Researcher: A leucine on one of the target's helices sits ringed by binder side chains, and I'd like to understand the interface around it. The target is a polyhydroxyalkanoic acid system family protein from Candidatus Thiosymbion oneisti.

Its sequence is: MANIRIQRTHKLGTEKARVQVEAFARSLKEELQIDYEWDGNRLIFKRTGASGSLEVGVDSLELDIELGLSLSLLAGTIEKDINKKLDAALK

The starting design, a 93-residue minibinder, is: NREVREVARQFERSFREARERLAREGPTDLESALAIVDRAFERAREPVVRLFRRAERRGELSRRRVRRELRAYYEIQGLFQRRFRRLAVELAQ

Folding the sequences together gives this model.
């Protein structure tokens, strides 16, 4: 099983960061069919074969996604895609 | 798992080669551009099937589990394939 762990810093503050993180989450849902829901400042991701969360801090984002066996075969591609989307969201 | 990492590396290599070929040769028409993308994704599938079939033969995964894992893999790979097909269409125009 592969884990994708990504940390970012930002200067948006929690409120603006949540807006950008939701845009990121919508992109994941549209392109990778990963459902999401908020639990406070933590965004919970789930689909068959993948689950995880993104914690939104005042100046940080911490993403942790666990991949099942089949999606672990695409882990590098998925991680690159996630990094690209997250970078776009934090501009 | 070493086998999983090796198959994942082969997948990424196939994509890199397809992207480089599209950039180097430039697609002359839509059919050619789509063929480059589809061939890359088809080539990437074969090692995955062999990996799961081998695990089944070794008794590490049941036949039912192998079918489920392959279905999940095809779903996600298909989403990436559709995205790369859109890129190829844009480059052909």
């Amino acid at each position: 099983m592969a884990n994708i762990r990504i940390q970012r810093t930002h200067k948006l503050g929690t409120e603006k960061a949540r807006v950008q993180v939701e845009a990121f989450a919508r992109s994941l849902k549209e392109e990778l069919q990963i459902d999401y829901e908020w639990d406070g400042n933590r965004l919970i991701f789930k689909r068959t074969g993948a689950s995880g969360s993104l914690e939104v801090g005042v100046d940080s984002l911490e993403l942790d996604i666990e991949l099942g066996l089949s999606l672990s075969l695409l882990a590098g591609t998925i991680e690159k895609d996630i990094n690209k989307k997250l970078d776009a969201a934090l501009k | 798992n070493r086998e999983v990492r090796e198959v994942a590396r082969q997948f990424e290599r196939s994509f890199r080669e397809a992207r480089e070929r599209l950039a180097r040769e430039g697609p002359t028409d839509l059919e050619s551009a789509l063929a480059i993308v589809d061939r890359a994704f088809e080539r990437a599938r074969e090692p995955v099937v062999r990996l799961f079939r081998r695990a089944e033969r070794r008794g590490e995964l049941s036949r039912r589990r192998v079918r489920r894992e392959l279905r999940a893999y095809y779903e996600i790979q298909g989403l990436f394939q559709r995205r790369f097909r859109r890129l190829a269409v844009e480059l052909a125009q």

Modeller: That is target Leu73, which meets all three binder helices. Every structure and effect here comes from comparing computed models of the interface, and none is measured.

Researcher: The first round pairs V7F with I76W. Binder Val7 touches target Leu73, while binder Ile76 lies against target Arg47, Leu71 and Leu74. What happens?

Modeller: The pair is predicted to weaken binding, so the starting design stays. The variant has no reliable placement, though the large rings may crowd the interface.

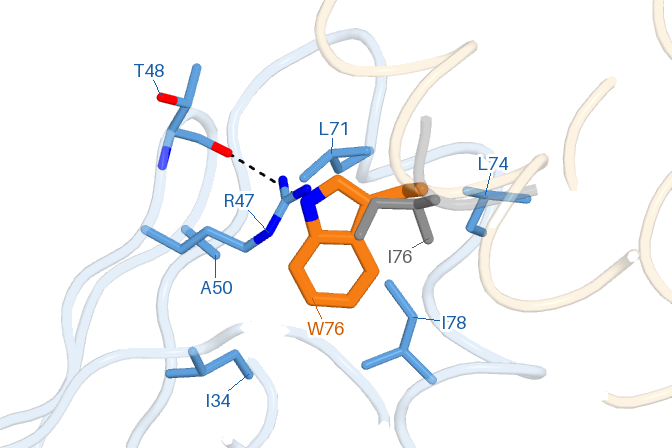
I76W near target Arg47, Leu71 and Leu74, with the old side chain gray, the new one orange and target residues blue. These views use one predicted model apiece and draw its polar contacts as dashes; some don't hold up in repeat predictions, and the text doesn't count them.

Researcher: What about I76V with Q77A? Ile76 has those same contacts, and binder Gln77 only grazes target Leu74.

Modeller: This is predicted to improve binding, and both mutations carry forward. Val76 keeps target Leu71 and Leu74 but leaves Arg47, Ala77 still grazes Leu74, and binder Glu12 gains a hydrogen bond to the backbone of target Gly76. Smaller side chains may let the third helix settle better, though either mutation could be responsible.

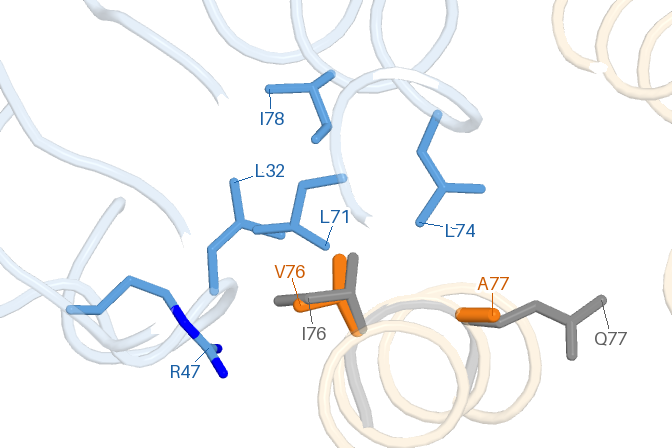
I76V and Q77A beside target Arg47, Leu71 and Leu74.

Researcher: On that helix, Ala72 hardly reaches target Ser70 and Leu71. How does A72I fare?

Modeller: The modelled interaction gets much stronger, making this the best design so far. Ile72 rests against target Thr48, Ser70 and Leu71, and binder Leu61 picks up target Leu69. The branched hydrocarbon probably fills space that alanine leaves empty.

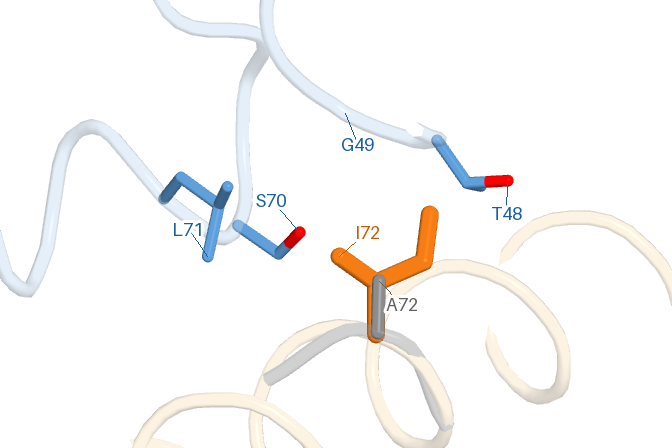
A72I among target Thr48, Gly49, Ser70 and Leu71.

Researcher: Next come A8I and L51N. Ala8, on the first helix, contacts target Leu73, which Leu51 brushes from the second.

Modeller: The calculation disfavors the pair. Both positions keep their contacts, but binder Val4 loses target Leu73, binder Glu12 loses its new hydrogen bond, and binder Arg83 fits less closely against target Glu31. Added bulk or a polar group near the leucine may shift the binder.

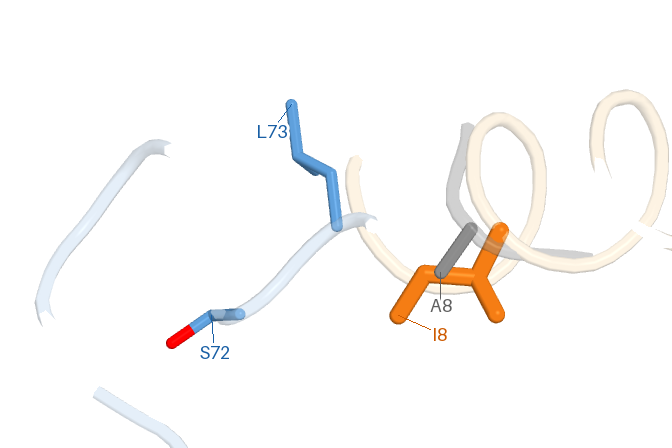
A8I beside target Ser72 and Leu73.

Researcher: And A8G alone, removing the methyl group that meets target Leu73?

Modeller: Predicted binding is about the same, and alanine stays. Gly8 scarcely reaches the leucine, suggesting that this small contact contributes little.

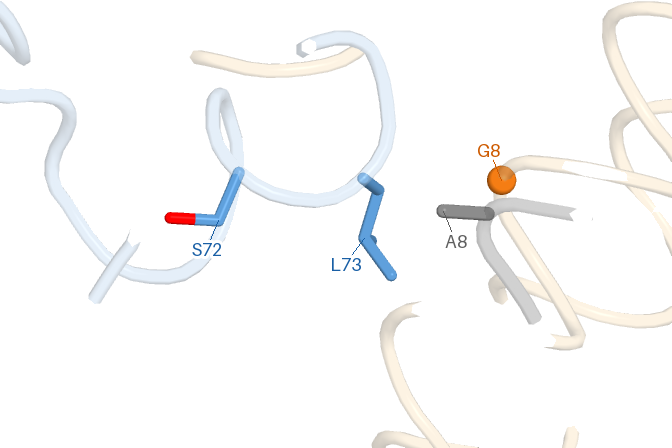
A8G next to target Ser72 and Leu73.

Researcher: What of V7H with V76L? Val7 sits against target Leu73, and Val76 against target Leu71 and Leu74.

Modeller: Together they are expected to hurt. His7 keeps its contact, and Leu76 additionally reaches target Leu32 and Ile78. Binder Glu12 trades its bond to target Gly76 for a salt bridge with Lys80. The extra contacts don't explain the result; a polar histidine beside leucine, or crowding at position 76, might.

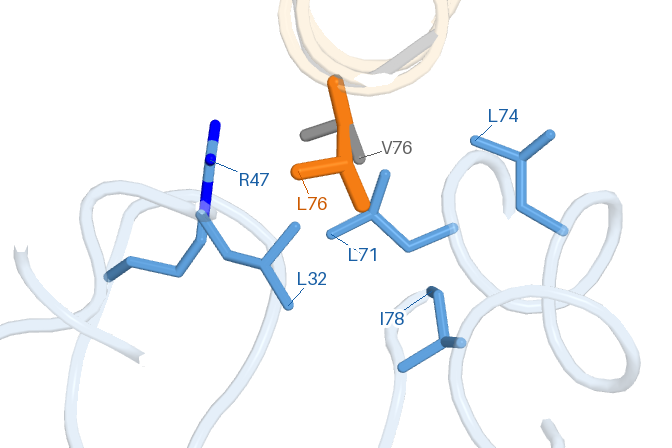
V76L among target Leu32, Leu71, Leu74 and Ile78.

Researcher: Now F52E and A77E. Phe52, on the second helix, covers target Leu69, Ser70 and Leu73, while Ala77 skims target Leu74.

Modeller: These are predicted to impair binding severely, and no dependable bound arrangement emerges. Both put a carboxylate near leucines, where shedding water is probably costly, and one also removes a broad aromatic surface.

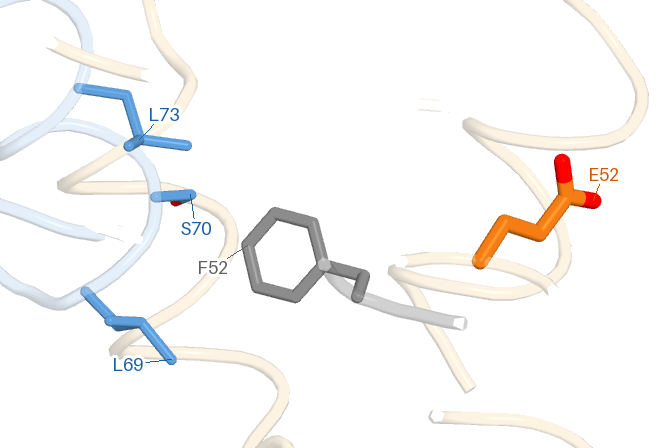
F52E, overlaid on the earlier design's pose, near target Leu69, Ser70 and Leu73.

Researcher: Take L51M, E69D and R83M. Leu51 brushes target Leu73. Glu69 touches target Leu69 and hydrogen-bonds to Ser70's side chain and backbone. Arg83 forms salt bridges with target Glu31 and Asp81, close to the like-charged Lys85.

Modeller: The modelled interaction gets far weaker, with the binder's position uncertain. Aspartate may be too short to preserve the serine bonds, but its effect cannot be separated from those of the methionines.

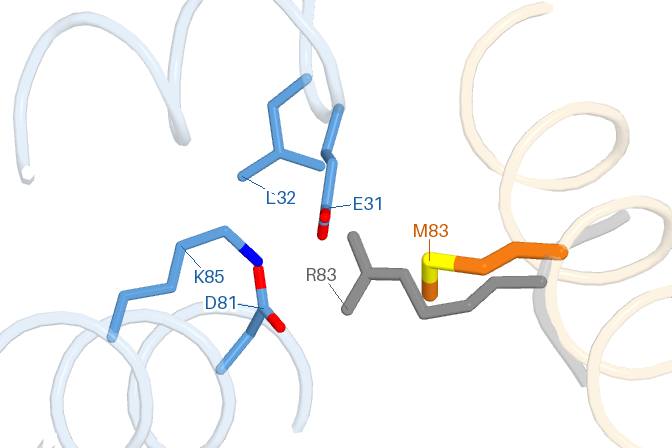
R83M, superimposed on the earlier design's pose, with target Glu31, Asp81 and Lys85.

Researcher: How about R68A, L79R and F80L on the third helix? Arg68 grazes target Thr48, Leu79 meets target Leu32 and Gln33, and Phe80 spans target Leu32, Thr77, Ile78 and Asp81.

Modeller: The set is predicted to weaken binding. Ala68 makes no lasting contact. Arg79 keeps target Gln33 and bonds to the Glu30 backbone but leaves Leu32, while Leu80 gains target Leu74 and loses Ile78 and Asp81. Reduced nonpolar cover is a plausible cause.

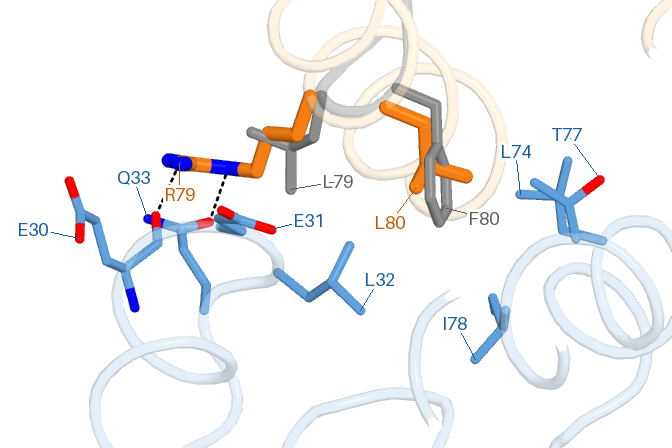
F80L and L79R near target Glu30, Leu32, Gln33, Thr77 and Ile78.

Researcher: Another round combines E69V, I72S and A77Y. Glu69 bonds to target Ser70, Ile72 contacts target Thr48, Ser70 and Leu71, and Ala77 lies at the edge of target Leu74.

Modeller: The calculation strongly disfavors this, and the new contacts cannot be trusted. Valine's side chain cannot hydrogen-bond, serine fills less space, and tyrosine needs more room, so any of them could contribute.

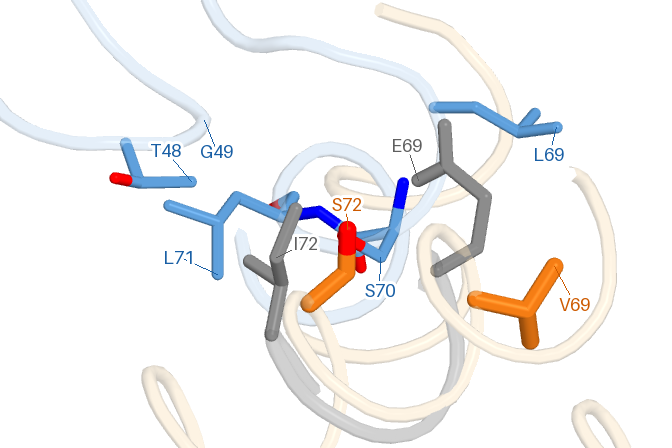
I72S and E69V, placed on the earlier design's pose, by target Thr48, Leu69, Ser70 and Leu71.

Researcher: In the best design so far, binder Tyr73 leans on target Leu74. What does Y73F do?

Modeller: The modelled interaction is essentially unchanged, so tyrosine remains. Phe73 touches target Leu73 and Leu74. Binder Ala77 gains contact with target Leu74, while binder Leu61 loses target Leu69. The hydroxyl appears dispensable.

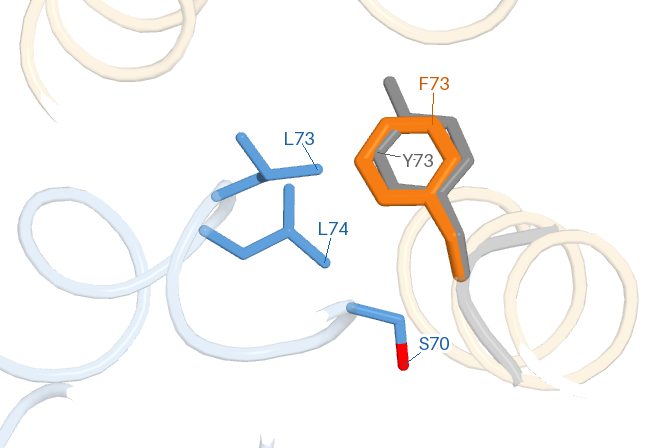
Y73F alongside target Ser70, Leu73 and Leu74.

Researcher: And A8P with F11M? Ala8 meets target Leu73, and Phe11 lies across target Leu74 and Thr77.

Modeller: They are expected to make little difference, and neither is kept. Pro8 retains its contact, and Met11 shifts to target Leu73 and Leu74, while binder Val4, Glu12 and Ile72 each give up some contact. Proline often disrupts helices, so its tolerance here is not readily explained.

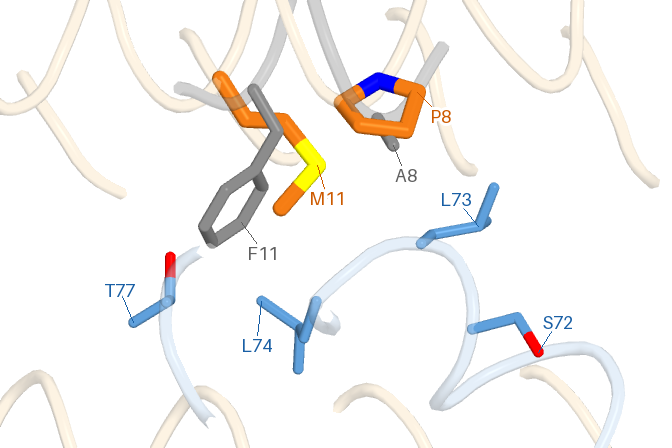
F11M and A8P with target Ser72, Leu73, Leu74 and Thr77.

Researcher: F80H changes only the ring facing target Leu32, Thr77, Ile78 and Asp81. What follows?

Modeller: It is predicted to impair binding. His80 holds on to target Thr77 alone, which suggests that this largely hydrophobic patch suits phenylalanine better than a smaller, polar ring.

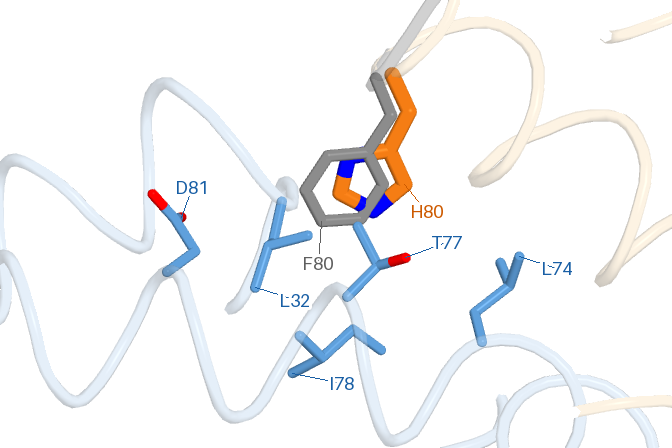
F80H facing target Leu32, Thr77, Ile78 and Asp81.

Researcher: What about A77V, where alanine only just reaches target Leu74?

Modeller: The modelled interaction gets weaker. Val77 makes fuller contact with that leucine, but binder Ile72 loses target Ser70 as binder Tyr73 gains it, and binder Glu12 swaps its bond to target Gly76 for a salt bridge with Lys80. The branched side chain may nudge the helix out of position.

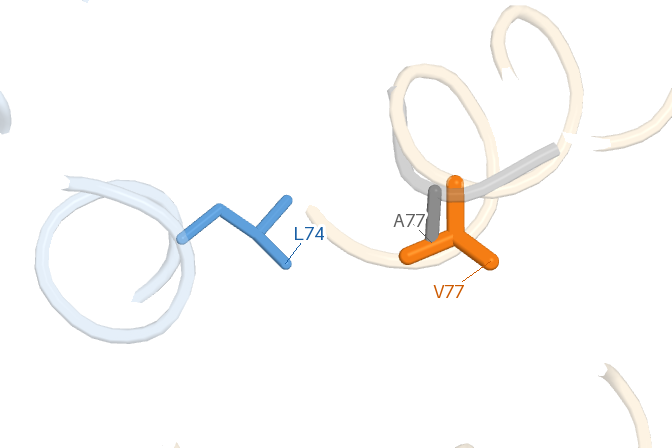
A77V beside target Leu74.

Researcher: Consider F11Y, E12R and I72L. Phe11 touches target Leu74 and Thr77, Glu12 bonds to the backbone of target Gly76, and Ile72 meets target Thr48, Ser70 and Leu71.

Modeller: The combination is expected to hurt. Tyr11 keeps its partners, but Arg12 lacks the hydrogen bond and Leu72 misses target Leu71. Binder Phe52 and Glu69 also lose packing against target Ser70. The charge reversal or the altered branching could be responsible, though neither is isolated.

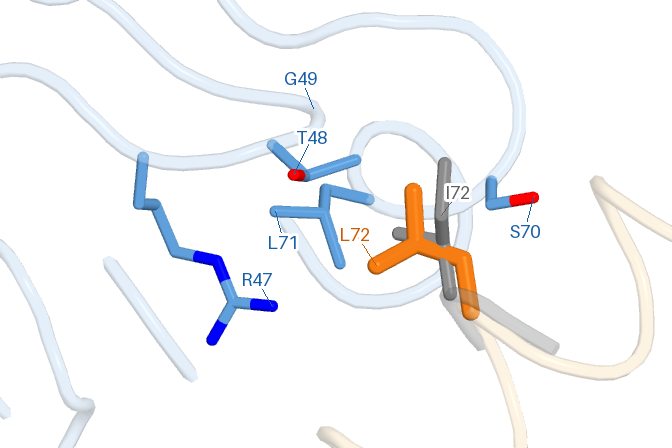
I72L near target Thr48, Ser70 and Leu71.

Researcher: What does R83I do alone? Arg83 pairs with target Glu31 and Asp81, near Lys85.

Modeller: Predicted binding holds about level, and arginine stays. Ile83 still touches target Glu31, which now forms a salt bridge with binder Arg86. That bridge, plus relief from repulsion by target Lys85, may offset the lost pairings.

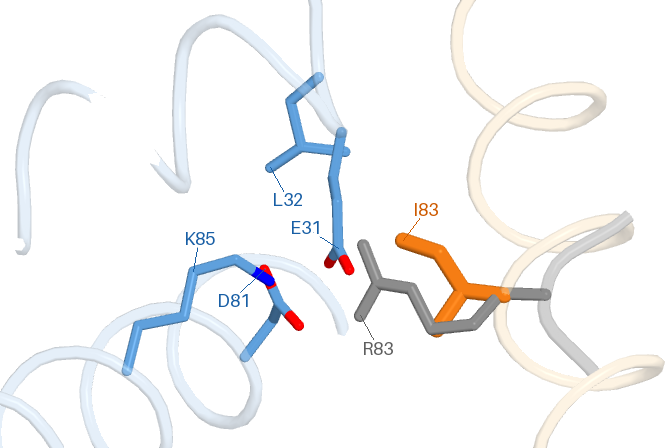
R83I among target Glu31, Asp81 and Lys85.

Researcher: Then F15L, V48A and A55M? Phe15 grazes target Thr77, Val48 contacts target Leu73, and Ala55 has no consistent partner on the target.

Modeller: These are predicted to strengthen binding, and all carry forward. Leu15 still grazes target Thr77, Ala48 only brushes target Leu73, and Met55 reaches target Leu69. Binder Tyr73 replaces Glu69 in packing against target Ser70, binder Arg86 pairs with target Glu31, and binder Glu12 loses its bond to target Gly76. Methionine's long nonpolar chain may help by covering the leucine, but the credit belongs to the set.

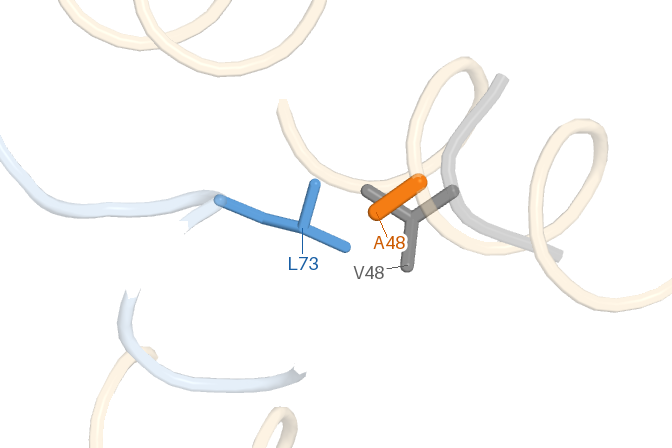
V48A beside target Leu73.

Researcher: Which design is best overall?

Modeller: The one carrying F15L, V48A, A55M, A72I, I76V and Q77A. It is predicted to bind far more strongly than the start, with a confidently modelled interface.

Its sequence is: NREVREVARQFERSLREARERLAREGPTDLESALAIVDRAFERAREPAVRLFRRMERRGELSRRRVRRELRIYYEVAGLFQRRFRRLAVELAQ

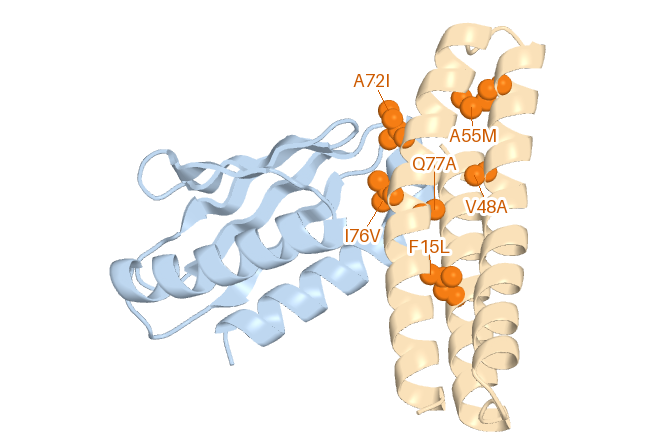
The whole final complex, with the target pale blue, the binder pale orange and side chains that differ from the start as orange spheres.

Researcher: So what does this target want from a binder?

Modeller: The predictions favor well-fitted nonpolar cover for its leucines. Binder Val4, Val7, Ala8, Phe52 and Tyr73 surround target Leu73, binder Phe11 and Val76 meet target Leu74, and binder Met55 and Leu61 cover target Leu69. Single mutations give the clearest preferences on the binder: isoleucine over alanine at 72, phenylalanine over histidine at 80, and alanine over valine at 77.

Combined mutations suggest, less firmly, keeping binder Val76 compact, Leu79 nonpolar, and Glu12 and Glu69 available for hydrogen bonds to the target's backbone and Ser70. The binder's Ala8 methyl, Tyr73 hydroxyl and Arg83 charge each look optional. The calculation tends to disfavor polar or charged groups against the hydrophobic patches, and added bulk at binder positions 76 and 77, even when it brings new contacts.